# Designing a nanobody against a RES domain-containing protein

The target is a RES domain-containing protein from Gammaproteobacteria.

Target sequence: MQLYRLTQKKFAEAPFNPQGAKLFGGRWNSKGTAALYFAASESLCILEVFVHLNHDPEVIQQYDLYRIELPDELIIPLDNSVLPPNWRAIPAPEQTQLIGDQFLNAENPEFAALQVPSSISPRDRNYLINPRHPLLPAILAKAEKLEFSFDARIFR

Starting nanobody, numbered sequentially along the chain: QVQLQESGGGLVQPGGSLRLSCAASGFTFSSYLMYWVRQAPEKGLEWVSTINSDGSKTYYADSVKGRFTVSRDNAKNTLYLQMNSLKPEDAAQYYCAKGPVIPDKSGGGYRGQGTQVTVSS

In silico complex, binder last:
Amino acid sequence: MQLYRLTQKKFAEAPFNPQGAKLFGGRWNSKGTAALYFAASESLCILEVFVHLNHDPEVIQQYDLYRIELPDELIIPLDNSVLPPNWRAIPAPEQTQLIGDQFLNAENPEFAALQVPSSISPRDRNYLINPRHPLLPAILAKAEKLEFSFDARIFR
Amino acid sequence: QVQLQESGGGLVQPGGSLRLSCAASGFTFSSYLMYWVRQAPEKGLEWVSTINSDGSKTYYADSVKGRFTVSRDNAKNTLYLQMNSLKPEDAAQYYCAKGPVIPDKSGGGYRGQGTQVTVSS
């Protein structure tokens, strides 16, 4: 399946470096656990970036859009019945980070991606990528940088 | 193959106690987060509790905090739920569940068959 990621232009030499997520944590990884986040669509990527912006047009124009092809057999869906009701909270609850950390810290990972719900658009899907999966370097090497710019109306 | 079997359900009066057990096999139990979820008649599954792999962290739904205690014995591959001060709204089929992995073709998978808890008025 095709997965999408917006990455700041200043990181263009290493657009898939998991160090940012490792340093700060995310909804599905604690600080100190390396992770990569992709979305199921370009529109979800845009939405995920937009909710974290200061509405500064110069910052939002500093992104590149990447697409990868991830084999469906490398994807495992999260069982949503184990999510606490506050899974969408800000800041992210410890429980969603524990779920992601267990997937990311698997010693011999069978799957490259955990499919998770988007906290912003819950019926849409994000993908928590394990950067330690042995097939991931080859998948990322085939990534395509797409022609991309935000629509100027997003800043009004 | 992953197998989870819940036991310890039954009929109890309001304010009573039950202890549920979940026997696990077919995977390295001590490596996984474990969950209790429940389903009341005509309702979806509701998350009840989470316990991490070594048992050092536990989490509870607001509706059961202070009344329910989750624990595990990794030497016996067993998950427990101590339920105290039971209320009629706690009546449900209770399931233990293992992490985000989808069940394999053995059908035992990542949630057991459940055990029924009934709270009579």

All structures and outcomes here come from computation, and none was measured experimentally.

## Trial 1: Leu33Val and Tyr35Arg

Together, Leu33Val and Tyr35Arg in CDR1 score far below the starting design, which remains the working design. Binder Leu33 originally rests against the target's helical Leu98, Ile99 and Gln102, while binder Tyr35 touches target Val82. The variant cannot be placed reliably. A shorter side chain and a new charge may both suit this largely nonpolar surface poorly, but their effects cannot be separated.

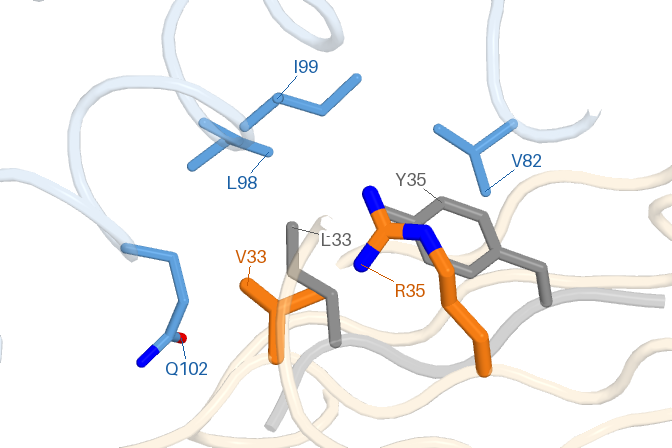
Leu33Val and Tyr35Arg, with old side chains gray, new ones orange, and target Val82, Leu98, Ile99 and Gln102 blue. Only one of the repeated predictions is pictured each time, with dashes for its possible hydrogen bonds; the description keeps to bonds found in a majority of the models.

## Trial 2: Leu33Lys and Tyr59Leu

Predicted binding is greatly reduced by Leu33Lys with Tyr59Leu. In the working design, CDR2's Tyr59 hydrogen-bonds to target Glu94 and lies against target Gln95 and Leu98. The variant has no dependable binding mode. Leucine cannot supply that hydrogen bond, and lysine would bring charge toward a hydrophobic patch, so either could be responsible.

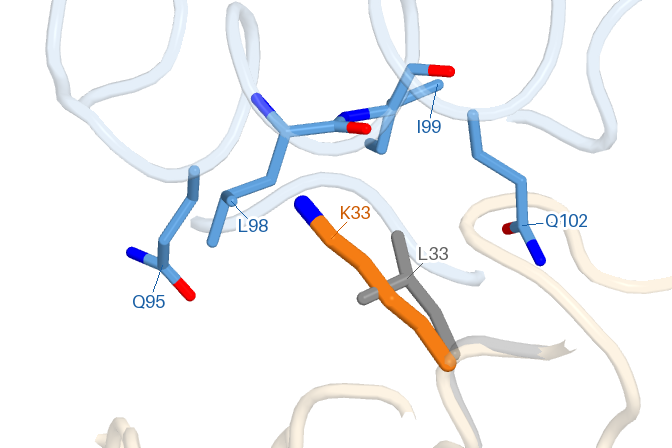
Leu33Lys, overlaid on the earlier pose, with target Gln95, Leu98, Ile99 and Gln102.

## Trial 3: Thr50Lys

Thr50Lys in CDR2 is predicted to be very harmful. The threonine only grazes target Gln95, yet with lysine no convincing complex emerges. There may be too little room for a long, charged side chain.

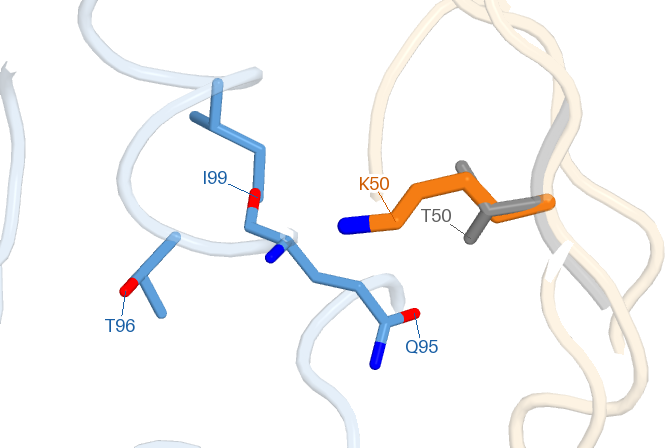
Thr50Lys, overlaid on the earlier pose, with target Gln95, Thr96 and Ile99.

## Trial 4: Leu33Phe and Tyr59Phe

The pair Leu33Phe and Tyr59Phe underperforms badly in silico. Binder Phe33 still meets target Leu98 and Gln102, but loses the contact with Ile99 and the backbone hydrogen bond to Gln102. Binder Phe59 lies along target Glu94, Gln95 and Leu98, without a hydroxyl to bond to Glu94. Packing alone apparently cannot replace what is lost, though neither substitution is tested separately.

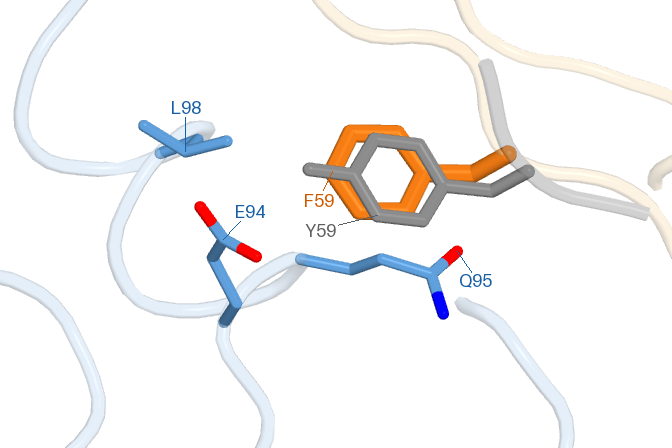
Tyr59Phe with target Glu94, Gln95 and Leu98.

## Trial 5: Ser31Met and Tyr35Trp

Combining Ser31Met and Tyr35Trp in CDR1 is predicted to diminish binding sharply. Binder position 31 gives up its backbone hydrogen bond to target Gln102. The tryptophan keeps target Val82 and reaches target Ile99, but binder Leu33 loses its own contact there, suggesting that the larger ring crowds its neighbor. A new contact between binder Ile102 and target Asp79 does not compensate.

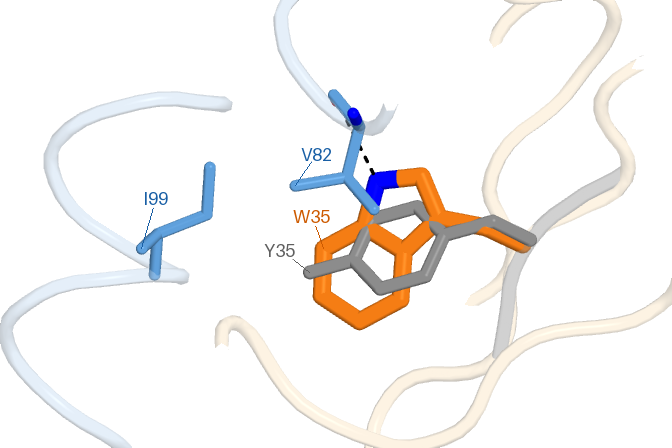
Tyr35Trp with target Val82 and Ile99.

## Trial 6: Tyr32Phe

Tyr32Phe in CDR1 leaves predicted binding essentially unchanged and is not kept. Tyrosine brushes target Gln102, and phenylalanine sits more fully against it. The hydroxyl seems dispensable here, and the closer contact brings no evident gain.

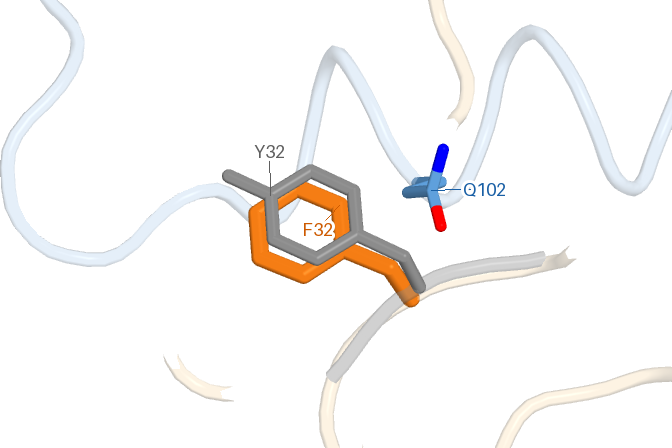
Tyr32Phe with target Gln102.

## Trial 7: Tyr35Ser

Tyr35Ser scores far below the working design. The ring that covers target Val82 is gone, and the nanobody's placement becomes uncertain. This single substitution shows that position 35 matters in the model, probably because it shields a nonpolar spot.

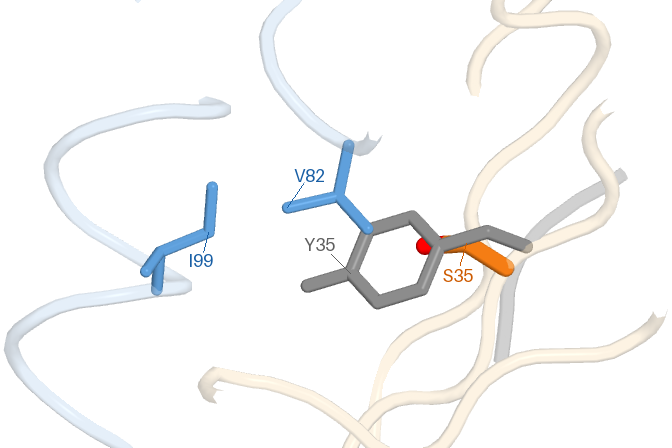
Tyr35Ser with target Val82 and Ile99.

## Trial 8: Ala97Trp

Ala97Trp, at the base of CDR3, is predicted to be strongly harmful. Alanine has no consistent target contact, whereas tryptophan reaches target Asp79, Ser81 and Val82. These gains do not explain the loss, though the added bulk may disturb the surrounding fit.

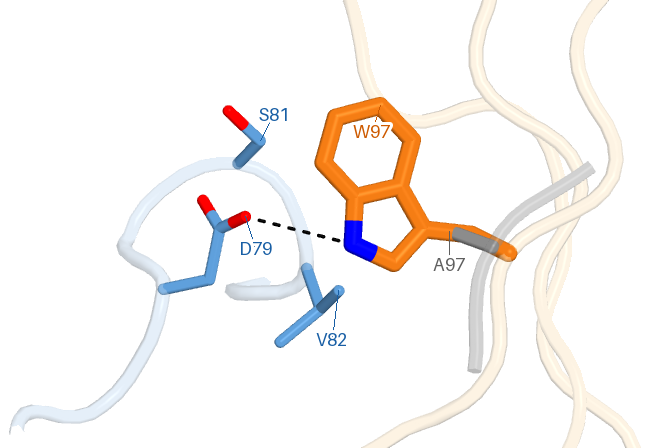
Ala97Trp with target Asp79, Ser81 and Val82.

## Trial 9: Tyr35Asn

With Tyr35Asn, predicted binding is reduced, though less severely than with serine. Asparagine preserves contact with target Val82, and binder Pro100 gains contact with target Gln102. A medium-sized polar side chain may replace only part of the ring's surface. Tyrosine stays.

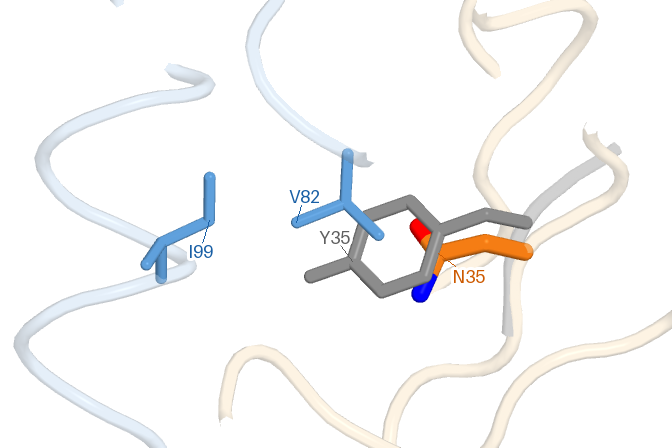
Tyr35Asn with target Val82 and Ile99.

## Trial 10: Tyr59Arg

Tyr59Arg underperforms in silico by a wide margin. Arginine could in principle pair with target Glu94, but no trustworthy arrangement is found. Opposite charge seems a poor substitute for a ring that lies on target Gln95 and Leu98 while presenting a hydroxyl to the glutamate.

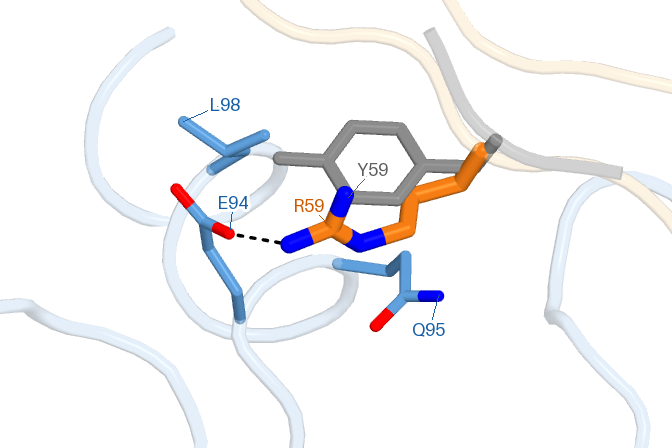
Tyr59Arg with target Glu94, Gln95 and Leu98.

## Trial 11: Ile102Ser

Ile102Ser in CDR3 is predicted to boost binding and enters the working design. Isoleucine leans on target Ile76. Serine instead touches the next residue of that strand, Pro77, and their backbones form a hydrogen bond. Binder Pro100 also settles against target Gln102. The smaller side chain may let the loop approach closely enough for main-chain pairing.

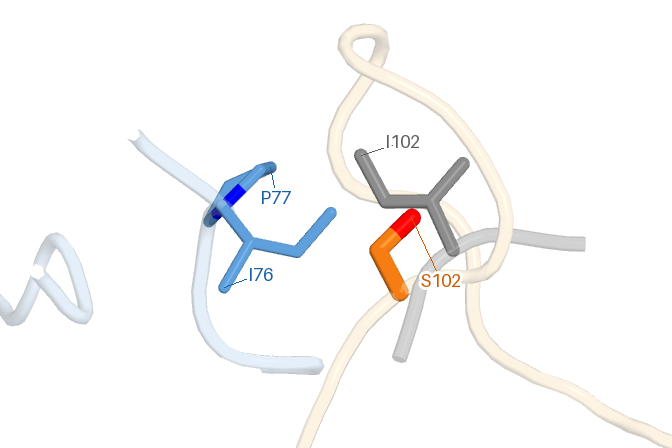
Ile102Ser with target Ile76 and Pro77.

## Trial 12: Leu33Pro and Pro100Gln

Leu33Pro with CDR3's Pro100Gln scores far below the new working design. Binder Pro33, which has no backbone NH, loses the hydrogen bond to target Gln102 and the contact with Ile99. Binder Gln100 keeps the backbone bond with target Asp79 and trades target Gln102 for Leu78 and Leu114.

Elsewhere, binder Lys98 gains a backbone bond to target Gln102, but binder Tyr59 leaves target Leu98, and binder Ser102 loses its bond with target Pro77. The disruption is widespread and cannot be assigned to either substitution.

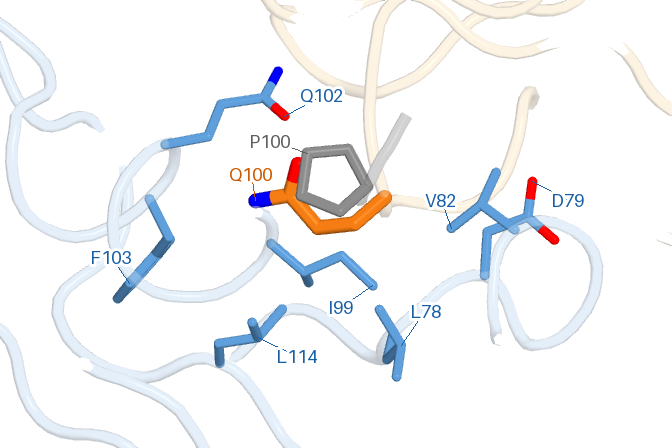
Pro100Gln with target Leu78, Asp79, Val82, Ile99, Gln102, Phe103 and Leu114.

## Trial 13: Tyr59Gln

Predicted binding is much reduced by Tyr59Gln. Glutamine touches and hydrogen-bonds to target Gln95, but abandons target Glu94 and Leu98, although binder Lys57 picks up the latter. As with the other replacements here, the likely lesson is that ring and hydroxyl work together.

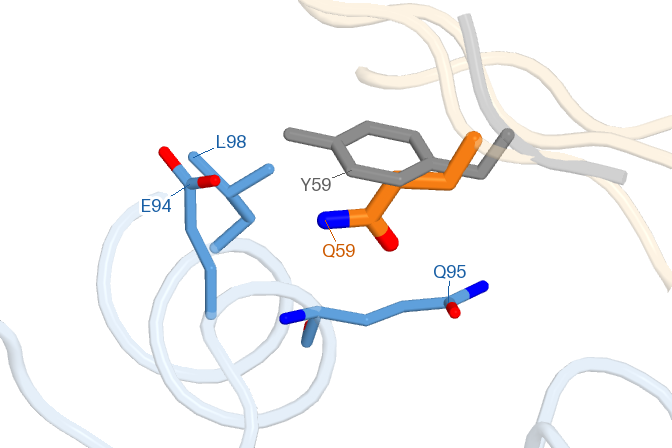
Tyr59Gln with target Glu94, Gln95 and Leu98.

## Trial 14: Pro100Val and Pro103Ser

The CDR3 pair Pro100Val and Pro103Ser outperforms the working design in silico, and both are carried forward. The nanobody shifts on the target. Binder Pro100 touches target Ile99 and Gln102 and pairs with the backbone of Asp79. Its replacement, valine, nestles against the target's hydrophobic Ile76, Phe103 and Leu114, with a backbone hydrogen bond to Gln102. Binder Ser103 meets target Ala106, where proline has no stable contact.

Binder Val101 moves from target Ile76 to Gln102, and binder Ser102 exchanges its bond with target Pro77 for one to the backbone of target Phe103. Removing the prolines may free the loop to fit better, but the credit belongs to the pair.

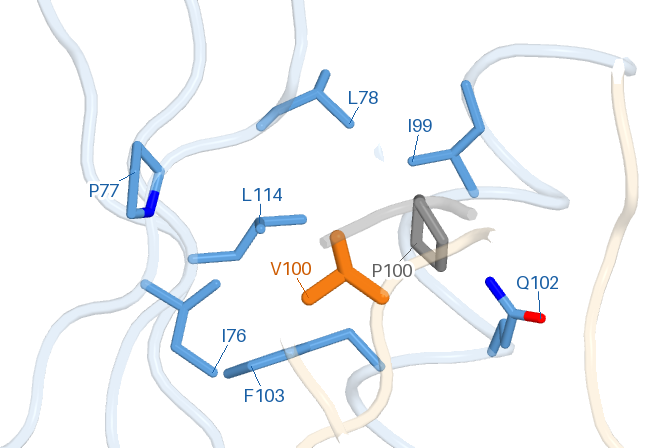
Pro100Val with target Ile76, Pro77, Leu78, Ile99, Gln102, Phe103 and Leu114.

## Trial 15: Lys105Arg

Lys105Arg in CDR3 is predicted to be harmless but no real help, so lysine stays. Arginine turns a glancing contact with target Glu110 into a salt bridge, and binder Tyr59 adds packing against target Glu94. However, binder Val100 loses target Phe103. These changes may cancel, or the salt bridge may simply be worth little.

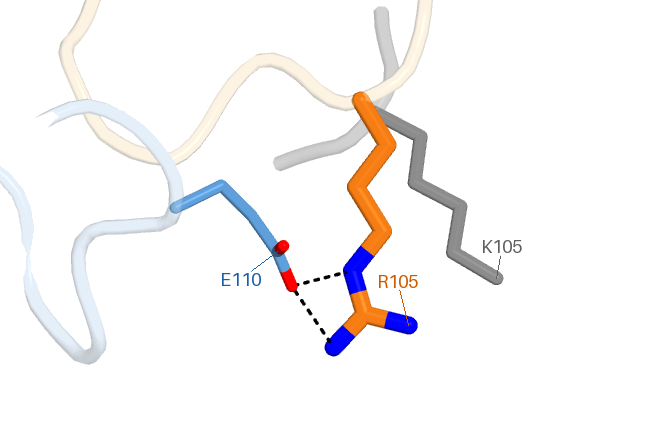
Lys105Arg with target Glu110.

## Trial 16: Ser31Asn

Ser31Asn scores about level with the working design and is not adopted. By now, binder Ser31 only skims target Gln102, and asparagine does the same. Binder Val100 again loses target Phe103, without evident cost.

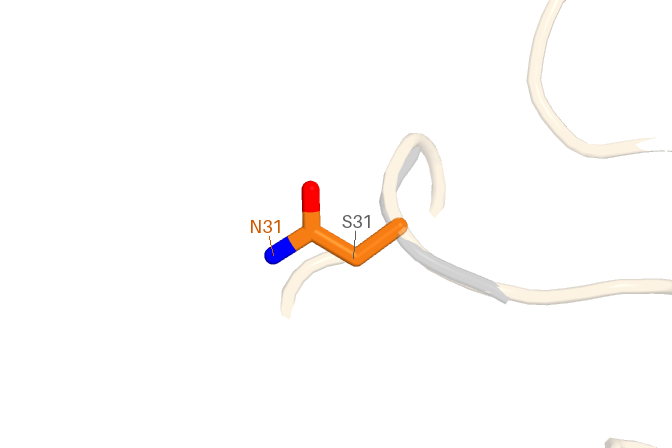
Ser31Asn, with no target residue near enough to be drawn.

## The final design

The best design combines Pro100Val, Ile102Ser and Pro103Ser. It scores far above the start, with a confidently predicted interface.

Final sequence: QVQLQESGGGLVQPGGSLRLSCAASGFTFSSYLMYWVRQAPEKGLEWVSTINSDGSKTYYADSVKGRFTVSRDNAKNTLYLQMNSLKPEDAAQYYCAKGVVSSDKSGGGYRGQGTQVTVSS

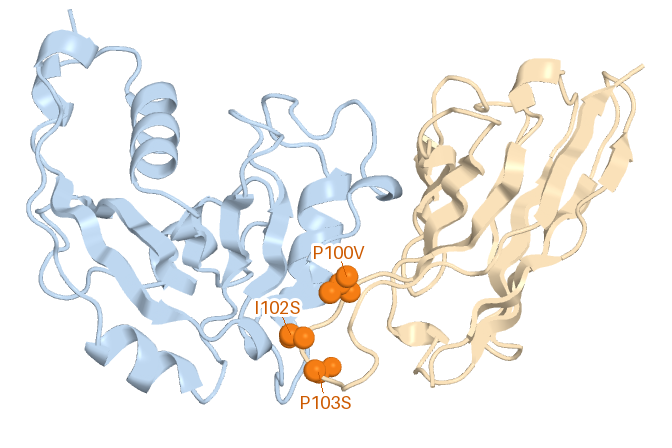
The final complex, with the target pale blue, the binder pale orange, and side chains that differ from the start as orange spheres.

## What this target wants from a binder

The predictions favor keeping the binder residues that face the target's helices. These are an aliphatic Leu33 against target Leu98 and Ile99, with its backbone bonded to Gln102; an aromatic Tyr35 over target Val82; and Tyr59, offering its ring to target Leu98 and its hydroxyl to Glu94. The evidence for Leu33 comes only from paired substitutions.

Untested positions also contribute modelled contacts. Binder Trp47 covers target Val82 through Pro85, binder Val37 and Leu45 touch target Ser81, and binder Lys57 and Arg111 form salt bridges with target Glu94 and Asp79, respectively.

The predicted gains lie in CDR3. They favor a compact hydrophobic residue at binder position 100, facing target Ile76, Phe103 and Leu114, together with small polar residues at binder positions 102 and 103. In the final model, binder Ser102 hydrogen-bonds to target Asn130 and to the backbones of target Phe103, Glu110 and Phe111.

The predictions argue against lysine at binder position 50, tryptophan at 97, and small polar residues at 35, as well as giving up the tyrosine at 59. Extra contacts or a new salt bridge do not by themselves ensure better predicted binding.